# Reshaping a nanobody against DNA polymerase III

Our target comes from the alpha subunit of bacterial DNA polymerase III, the enzyme that copies the chromosome. The site is mostly beta strands and their connecting loops, where exposed hydrophobic side chains lie among charged ones.

Here is the target: MAGRLVTIKYVRTIKNEIMHFGTFFDSTGEFFDTVHFPQSLKNYPFRGDGVYLILGKVVEEFGFPSLEVKKMAKLPYKPSPKA

And here is our starting nanobody: QVQLVESGGGPVEAGGSLRLSCAASGRTFDIFLEAWFRQAPGKEREFLSVLKIPFGRTSIADSVKGRFTMSRDPAKITVYLQMNGLKPEDTAVYYCAARLVYSYGPRGSDEDGLDWGQGTQVTVSS

The predicted pose of the binder on its target:
Amino acid sequence: MAGRLVTIKYVRTIKNEIMHFGTFFDSTGEFFDTVHFPQSLKNYPFRGDGVYLILGKVVEEFGFPSLEVKKMAKLPYKPSPKA
Amino acid sequence: QVQLVESGGGPVEAGGSLRLSCAASGRTFDIFLEAWFRQAPGKEREFLSVLKIPFGRTSIADSVKGRFTMSRDPAKITVYLQMNGLKPEDTAVYYCAARLVYSYGPRGSDEDGLDWGQGTQVTVSS
Repeated sequence: MAGRLVTIKYVRTIKNEIMHFGTFFDSTGEFFDTVHFPQSLKNYPFRGDGVYLILGKVVEEFGFPSLEVKKMAKLPYKPSPKA
Repeated sequence: QVQLVESGGGPVEAGGSLRLSCAASGRTFDIFLEAWFRQAPGKEREFLSVLKIPFGRTSIADSVKGRFTMSRDPAKITVYLQMNGLKPEDTAVYYCAARLVYSYGPRGSDEDGLDWGQGTQVTVSS
């Protein structure tokens, strides 16, 4: 899944570890929310504003979908060729 | 664990309004979501509303949409359920529930990992 980073919320878990929630804007004009657990954040940190390629598991809670991030990489800036 | 205390229940006449409050205590961590449920005698617990706190996403159950509204006081760790146009079939024990920010995803159903309040009775007379 690809999207432009809109915002990040920083939180501490109940085990006092850092994690983030993100919101991205996809190519269809829809927002999607991401969950970056501590291990994922350690391995795949945010790299500032831009477009990211995100691999994760779609989960749904009370009808709200979100993406539990497994891998993430910031894509090169436009107009670079993209898949 | 978070402790949740509901308040604002009680008797009310049909067509009336109540505002329930849910105050969280006993922790310093962010709450990920808060939800309201109700359970009438002899019925299964019914989901009413949810607020996912990081980005303020809300949903209201169709059965009460247009009559019930969920809101949050950002200065306090308190959420509210505003109930308007109350009917006798709204009579139930109303529960506040919350899930804290965990370092792992949810396990099982939406209700897994919720901390529950003790409930507040709402009784709507005709």

We number sequentially along each chain, without an antibody numbering scheme. Every structure here is computed, and every effect on binding is a call from a model's assessment of the interface, with nothing measured. We compare each candidate with the working design, the best so far, and all replacements are in the binder.

## 1. D30->S/F32->R

We begin in CDR1, where D30 grazes target V11 and F32 rests on target F21.

This candidate is expected to be a stronger binder, so it becomes the working design. S30 hydrogen-bonds to the backbone of target R12 and T13 and touches I14. R32 keeps the F21 contact and adds a salt bridge to target E61. Both find polar partners, and either could explain the gain.

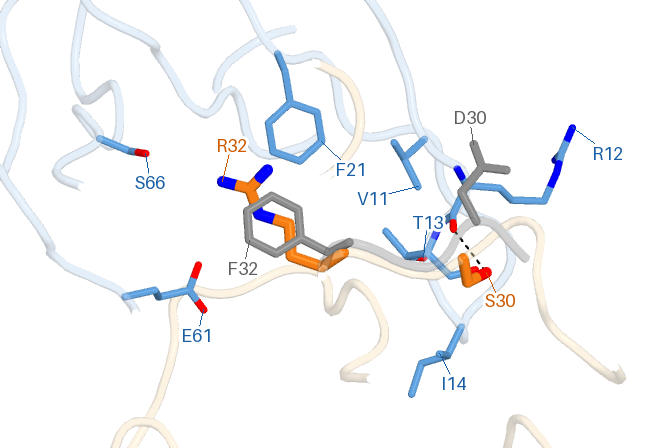
D30->S and F32->R near target R12, T13, F21 and E61, with old side chains gray, new ones orange and the target blue. In every panel, a dashed line is a polar contact in that particular model; only those that persist from model to model count as bonds in the text.

## 2. T58->S/Y102->W

T58, in CDR2, only brushes target F64, while Y102, in CDR3, leans on target I14.

We expect a weaker binder and set the pair aside. S58 stays marginal, W102 finds no steady partner, and binder S30 loses its bond to target R12. The larger ring may fit poorly, though we cannot separate the two replacements.

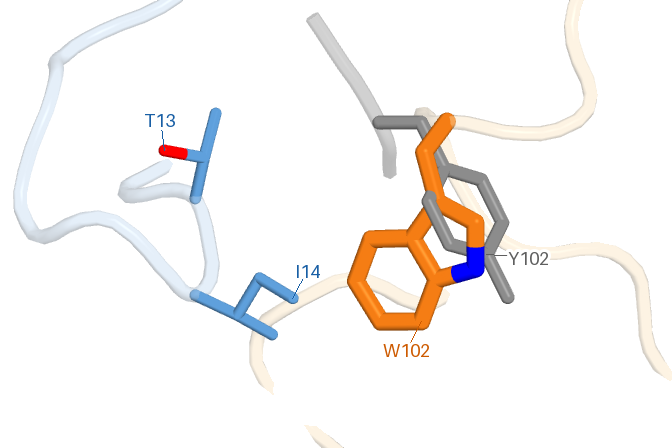
Y102->W beside target T13 and I14.

## 3. R32->Y/V101->A

R32 spans target F21 and E61. V101, in CDR3, touches target V11, T13 and M19, and forms a backbone-to-backbone hydrogen bond with I14.

The expectation is a stronger binder, and both replacements go forward. Y32 lies against F21 and E61 and hydrogen-bonds to the latter; a ring with a hydroxyl plausibly suits this mixed surface. A101 keeps the T13 contact and the backbone bond, perhaps with less crowding. The credit belongs to the pair.

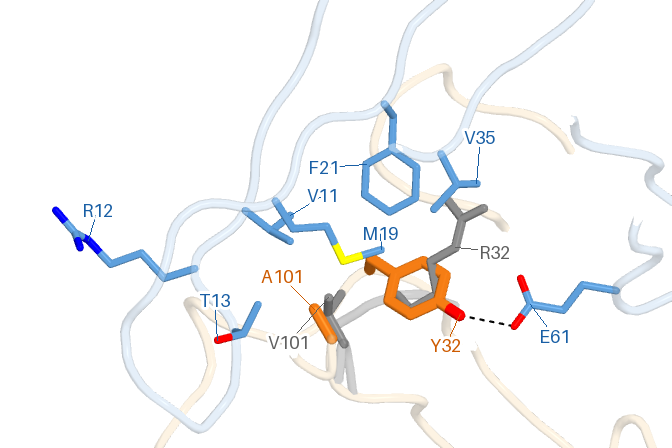
R32->Y and V101->A among target V11, T13, M19, F21 and E61.

## 4. P54->V/P106->F

P54, in CDR2, sits against target K9 and F21. P106, in CDR3, has no lasting contact.

Together these are expected to make a weaker binder. F106 reaches target V35, F37, V59 and E61, but V54 loses K9, and neighboring binder F55 leaves target T7, K9 and G22. The disturbance in CDR2 may outweigh the new contacts.

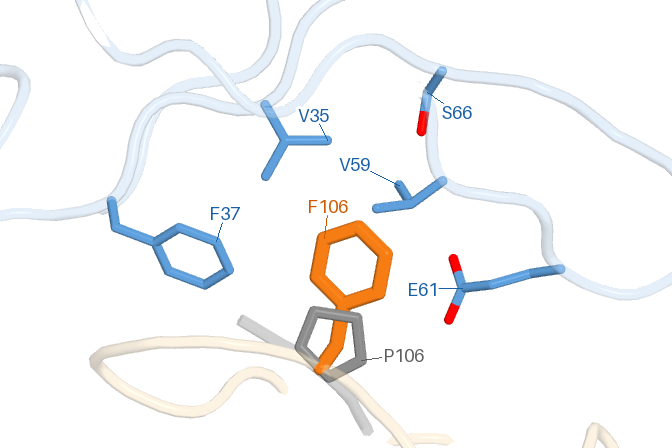
P106->F with target V35, F37, V59 and E61.

## 5. F29->Y/R99->S

F29, in CDR1, lies along target R12, and R99, in CDR3, forms a salt bridge with target E61.

Here the model expects a weaker binder. Y29 still meets R12, whereas S99, short and uncharged, makes no steady contact. The missing salt bridge is the likelier cause, although it is not tested alone.

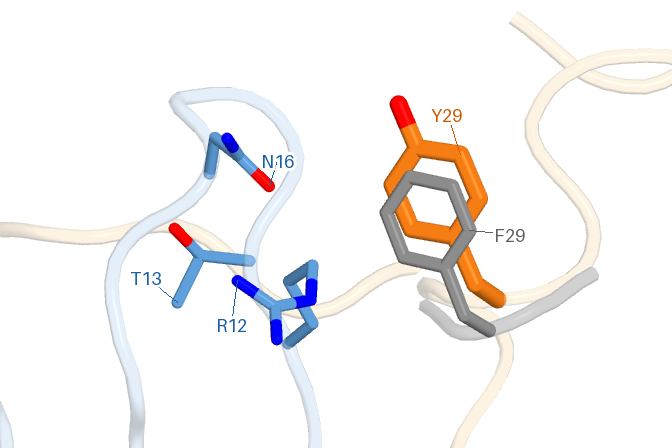
F29->Y near target R12, T13 and N16.

## 6. V50->I/R57->I

In CDR2, V50 touches target F62 and F64. R57 hydrogen-bonds to target T23, forms a salt bridge with D33 and rests against F64.

This candidate is expected to be a much weaker binder. I50 retains both aromatic partners, but I57 merely skims D33. Isoleucine cannot supply arginine's charge or hydrogen bonds, which probably matters, though extra bulk at 50 could contribute.

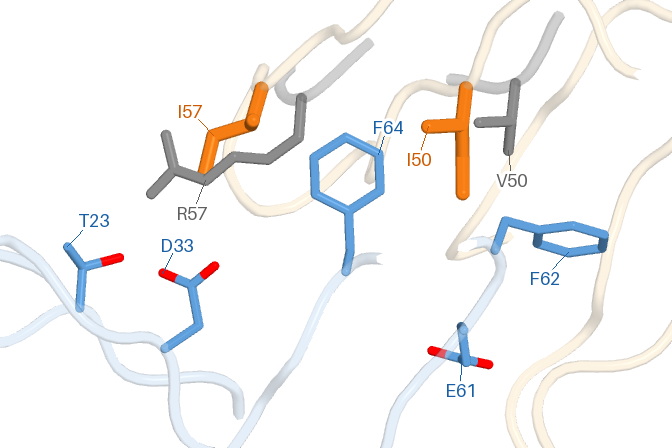
V50->I and R57->I with target T23, D33, F62 and F64.

## 7. P106->F

Now we take P106 by itself, a residue with no steady partner on the target.

Predicted binding is essentially unchanged, and the working design stands. F106 touches target V35, F37, V59, E61 and E68, while binder R99 loses its packing against E61. So a wider footprint need not improve the prediction.

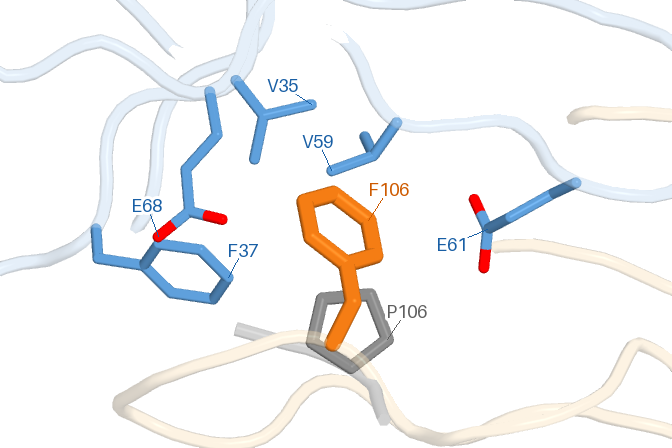
P106->F amid target V35, F37, V59, E61 and E68.

## 8. P54->V

Next comes P54 alone, the proline against target K9 and F21.

A weaker binder is expected. V54 holds only F21, and binder F55 trades target T7 and K9 for D33. Proline restricts the backbone, so it may hold CDR2 in a shape that fits. This replacement could account for candidate 4 as well.

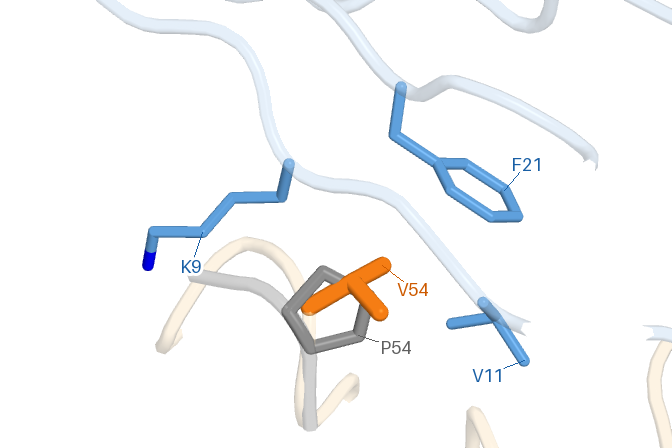
P54->V near target K9, V11 and F21.

## 9. L33->H/T58->M

L33, in CDR1, nestles against target E61 and F62, while T58 hardly reaches target F64.

The pair is expected to give a far weaker binder. H33 and M58 keep those same partners, but other CDR1 contacts disappear, including binder S30's bond to target T13 and Y32's packing against E61. A polar ring at 33 may unsettle the loop, though M58 could share the blame.

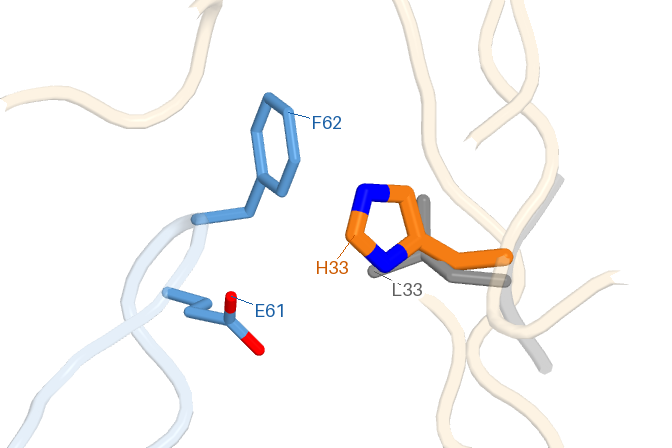
L33->H beside target E61 and F62.

## 10. R27->I

R27, in CDR1, donates a hydrogen bond to the backbone of target I14.

We expect this candidate to be a stronger binder, and it becomes the working design. I27 has no steady target contact. Binder S30, however, now touches I14 and hydrogen-bonds to its backbone. The benefit seems indirect: removing arginine may let CDR1 settle more closely against the target.

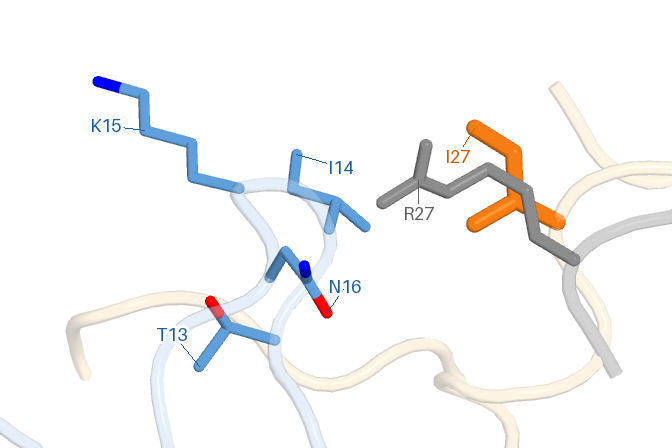
R27->I near target T13, I14, K15 and N16.

## 11. P54->V/P106->F

We revisit this pair with I27 in place. P54 contacts target K9 and F21, and P106 just grazes target E61.

The result is again expected to be a weaker binder. Yet V54 keeps both partners, F106 reaches the patch around target V35 and F37, and binder S103 gains a hydrogen bond to target T13. The contacts do not explain the decline; lost proline rigidity might.

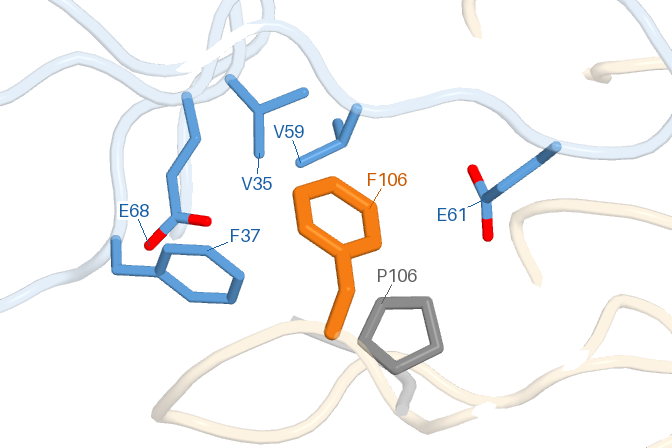
P106->F facing target V35, F37, V59, E61 and E68.

## 12. F55->L

F55, in CDR2, spreads across target T7, K9, F21, G22 and T23.

This should be about an equally good binder by the prediction, so we retain F55. L55 keeps K9 and F21, gives up the rest and picks up target D33. Apparently a sizable hydrophobic side chain suffices, even without a ring.

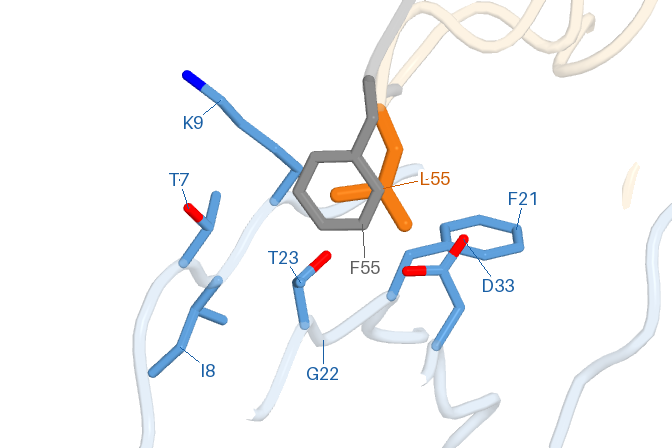
L55 in place of F55, with target T7, K9, F21, T23 and D33.

## 13. L33->M/K52->N

L33 touches target E61 and F62. K52, in CDR2, forms a salt bridge with E61 and lies against target F64.

The model expects a weaker binder. M33 preserves leucine's contacts, while N52 keeps F64 but loses the salt bridge. Binder F55 also slips off target T7, K9 and G22. Losing the charge is a plausible cause, but methionine may contribute.

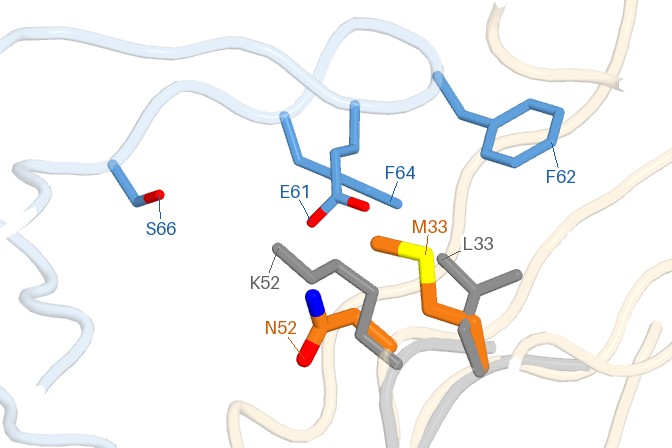
L33->M and K52->N with target E61, F62 and F64.

## 14. P54->V

We return to P54 alone, now alongside I27, with the proline still touching target K9 and F21.

This time a much weaker binder is expected. V54 keeps both partners, but binder F55 loses target T7 and K9, and binder S30 loses its packing against target I14. Since candidate 12 tolerates fewer contacts at 55, I suspect the shape of the loop matters more than those contacts.

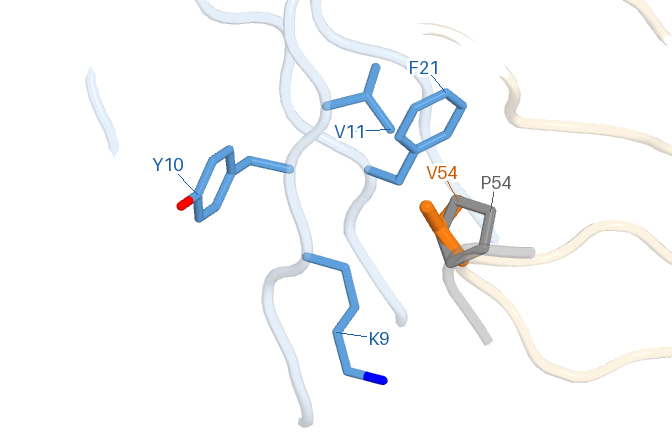
P54->V beside target K9, Y10, V11 and F21.

## 15. Y102->L

Y102 makes its contact with the hydrophobic side chain of target I14.

We expect neither a stronger nor a weaker binder, and Y102 stays. L102 meets I14 too, suggesting that moderate hydrophobic bulk is enough. The larger tryptophan in candidate 2 does not hold that contact.

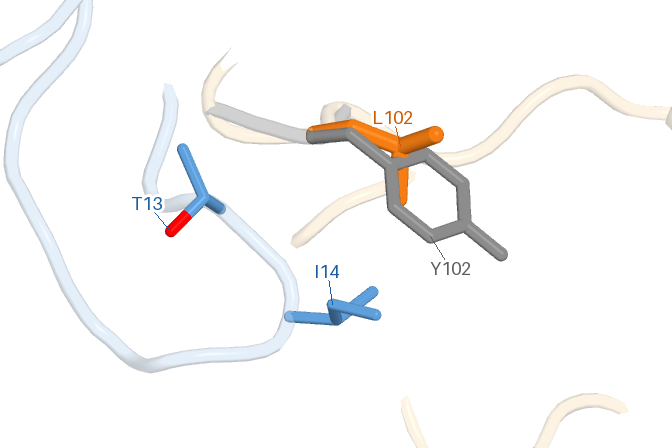
Y102->L next to target T13 and I14.

## 16. A101->F

A101 touches target T13 and shares a backbone hydrogen bond with I14.

The candidate is expected to be a far weaker binder. F101 keeps both interactions and adds target V11, M19 and F21, while binder L33 loses target E61. The ring probably crowds a tight space, which would fit alanine's part in candidate 3.

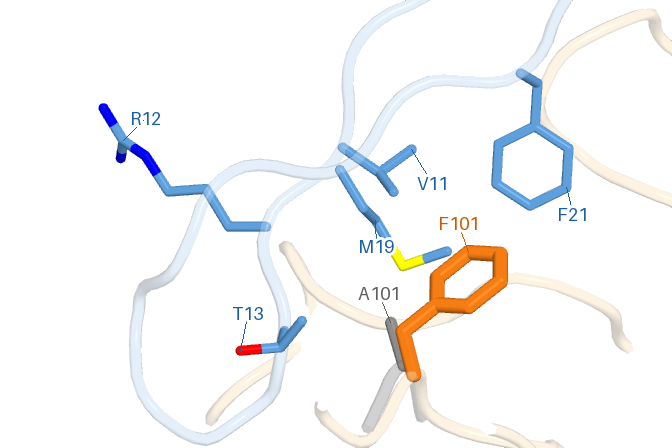
A101->F among target V11, T13, M19 and F21.

## 17. L33->M/P106->F

L33 sits against target E61 and F62, and P106 makes only glancing contact with E61.

A weaker binder is the expectation. M33 keeps only F62, and F106 lies against target M19, F21, V35 and F37. P106->F alone is neutral in an earlier working design, so suspicion falls on methionine, although that comparison is indirect.

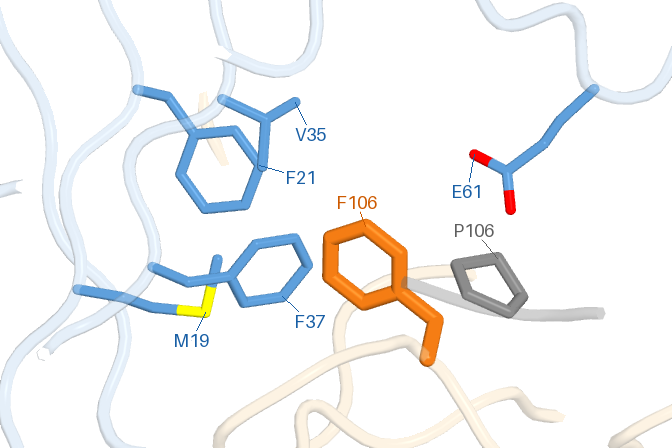
P106->F with target M19, F21, V35 and F37.

## 18. P54->W/D110->V

P54 rests on target K9 and F21. D110, in CDR3, touches target E61 and F62 and hydrogen-bonds to the F62 backbone.

These replacements are expected to yield a much weaker binder. W54 adds target V11, but binder R57 loses its bond to target T23. V110 keeps its neighbors, yet its side chain cannot hydrogen-bond. Losing either the proline or that backbone bond could be costly.

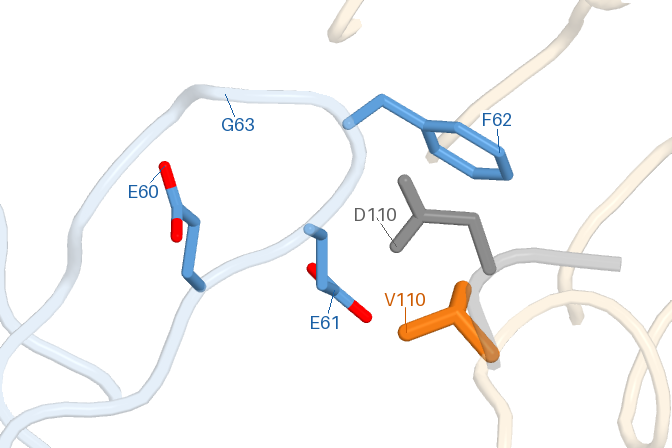
D110->V beside target E60, E61, F62 and G63.

## What this target wants

Our best design is candidate 10, carrying R27->I/D30->S/F32->Y/V101->A. It is expected to be a far stronger binder than the start, with moderate confidence in the modelled interface.

Here is its sequence: QVQLVESGGGPVEAGGSLRLSCAASGITFSIYLEAWFRQAPGKEREFLSVLKIPFGRTSIADSVKGRFTMSRDPAKITVYLQMNGLKPEDTAVYYCAARLAYSYGPRGSDEDGLDWGQGTQVTVSS

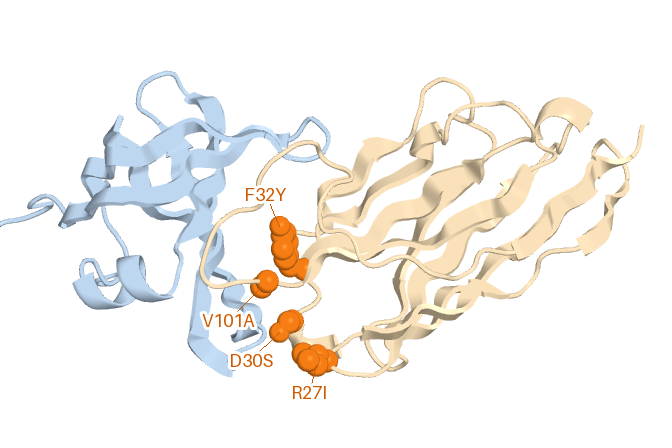
The final complex, with the target pale blue, the binder pale orange and side chains that differ from the start as orange spheres.

The predictions favor a hydrophobic cradle for target F62, built from binder L33, F37, F47 and V50, with D110 bonding to the F62 backbone. Around target E61 they favor positive charge at binder 52 and 99, and tyrosine at 32, which also covers target F21. Binder R57 supplies charge for target D33 and a hydrogen bond to T23. Support for these choices comes from modelled contacts and paired replacements, so their individual weights remain uncertain.

Along target R12 to I14, the predictions favor small side chains and backbone hydrogen bonds, through binder S30 and A101, with isoleucine preferred over arginine at 27. They favor proline at binder 54 and accept leucine in place of the rings at 55 and 102.

They argue against replacing that proline, putting a bulky ring at 101 and, less directly, removing the charged partners or changing L33. Nor do they reward contact for its own sake: phenylalanine at binder 106 reaches more of the target without any predicted gain.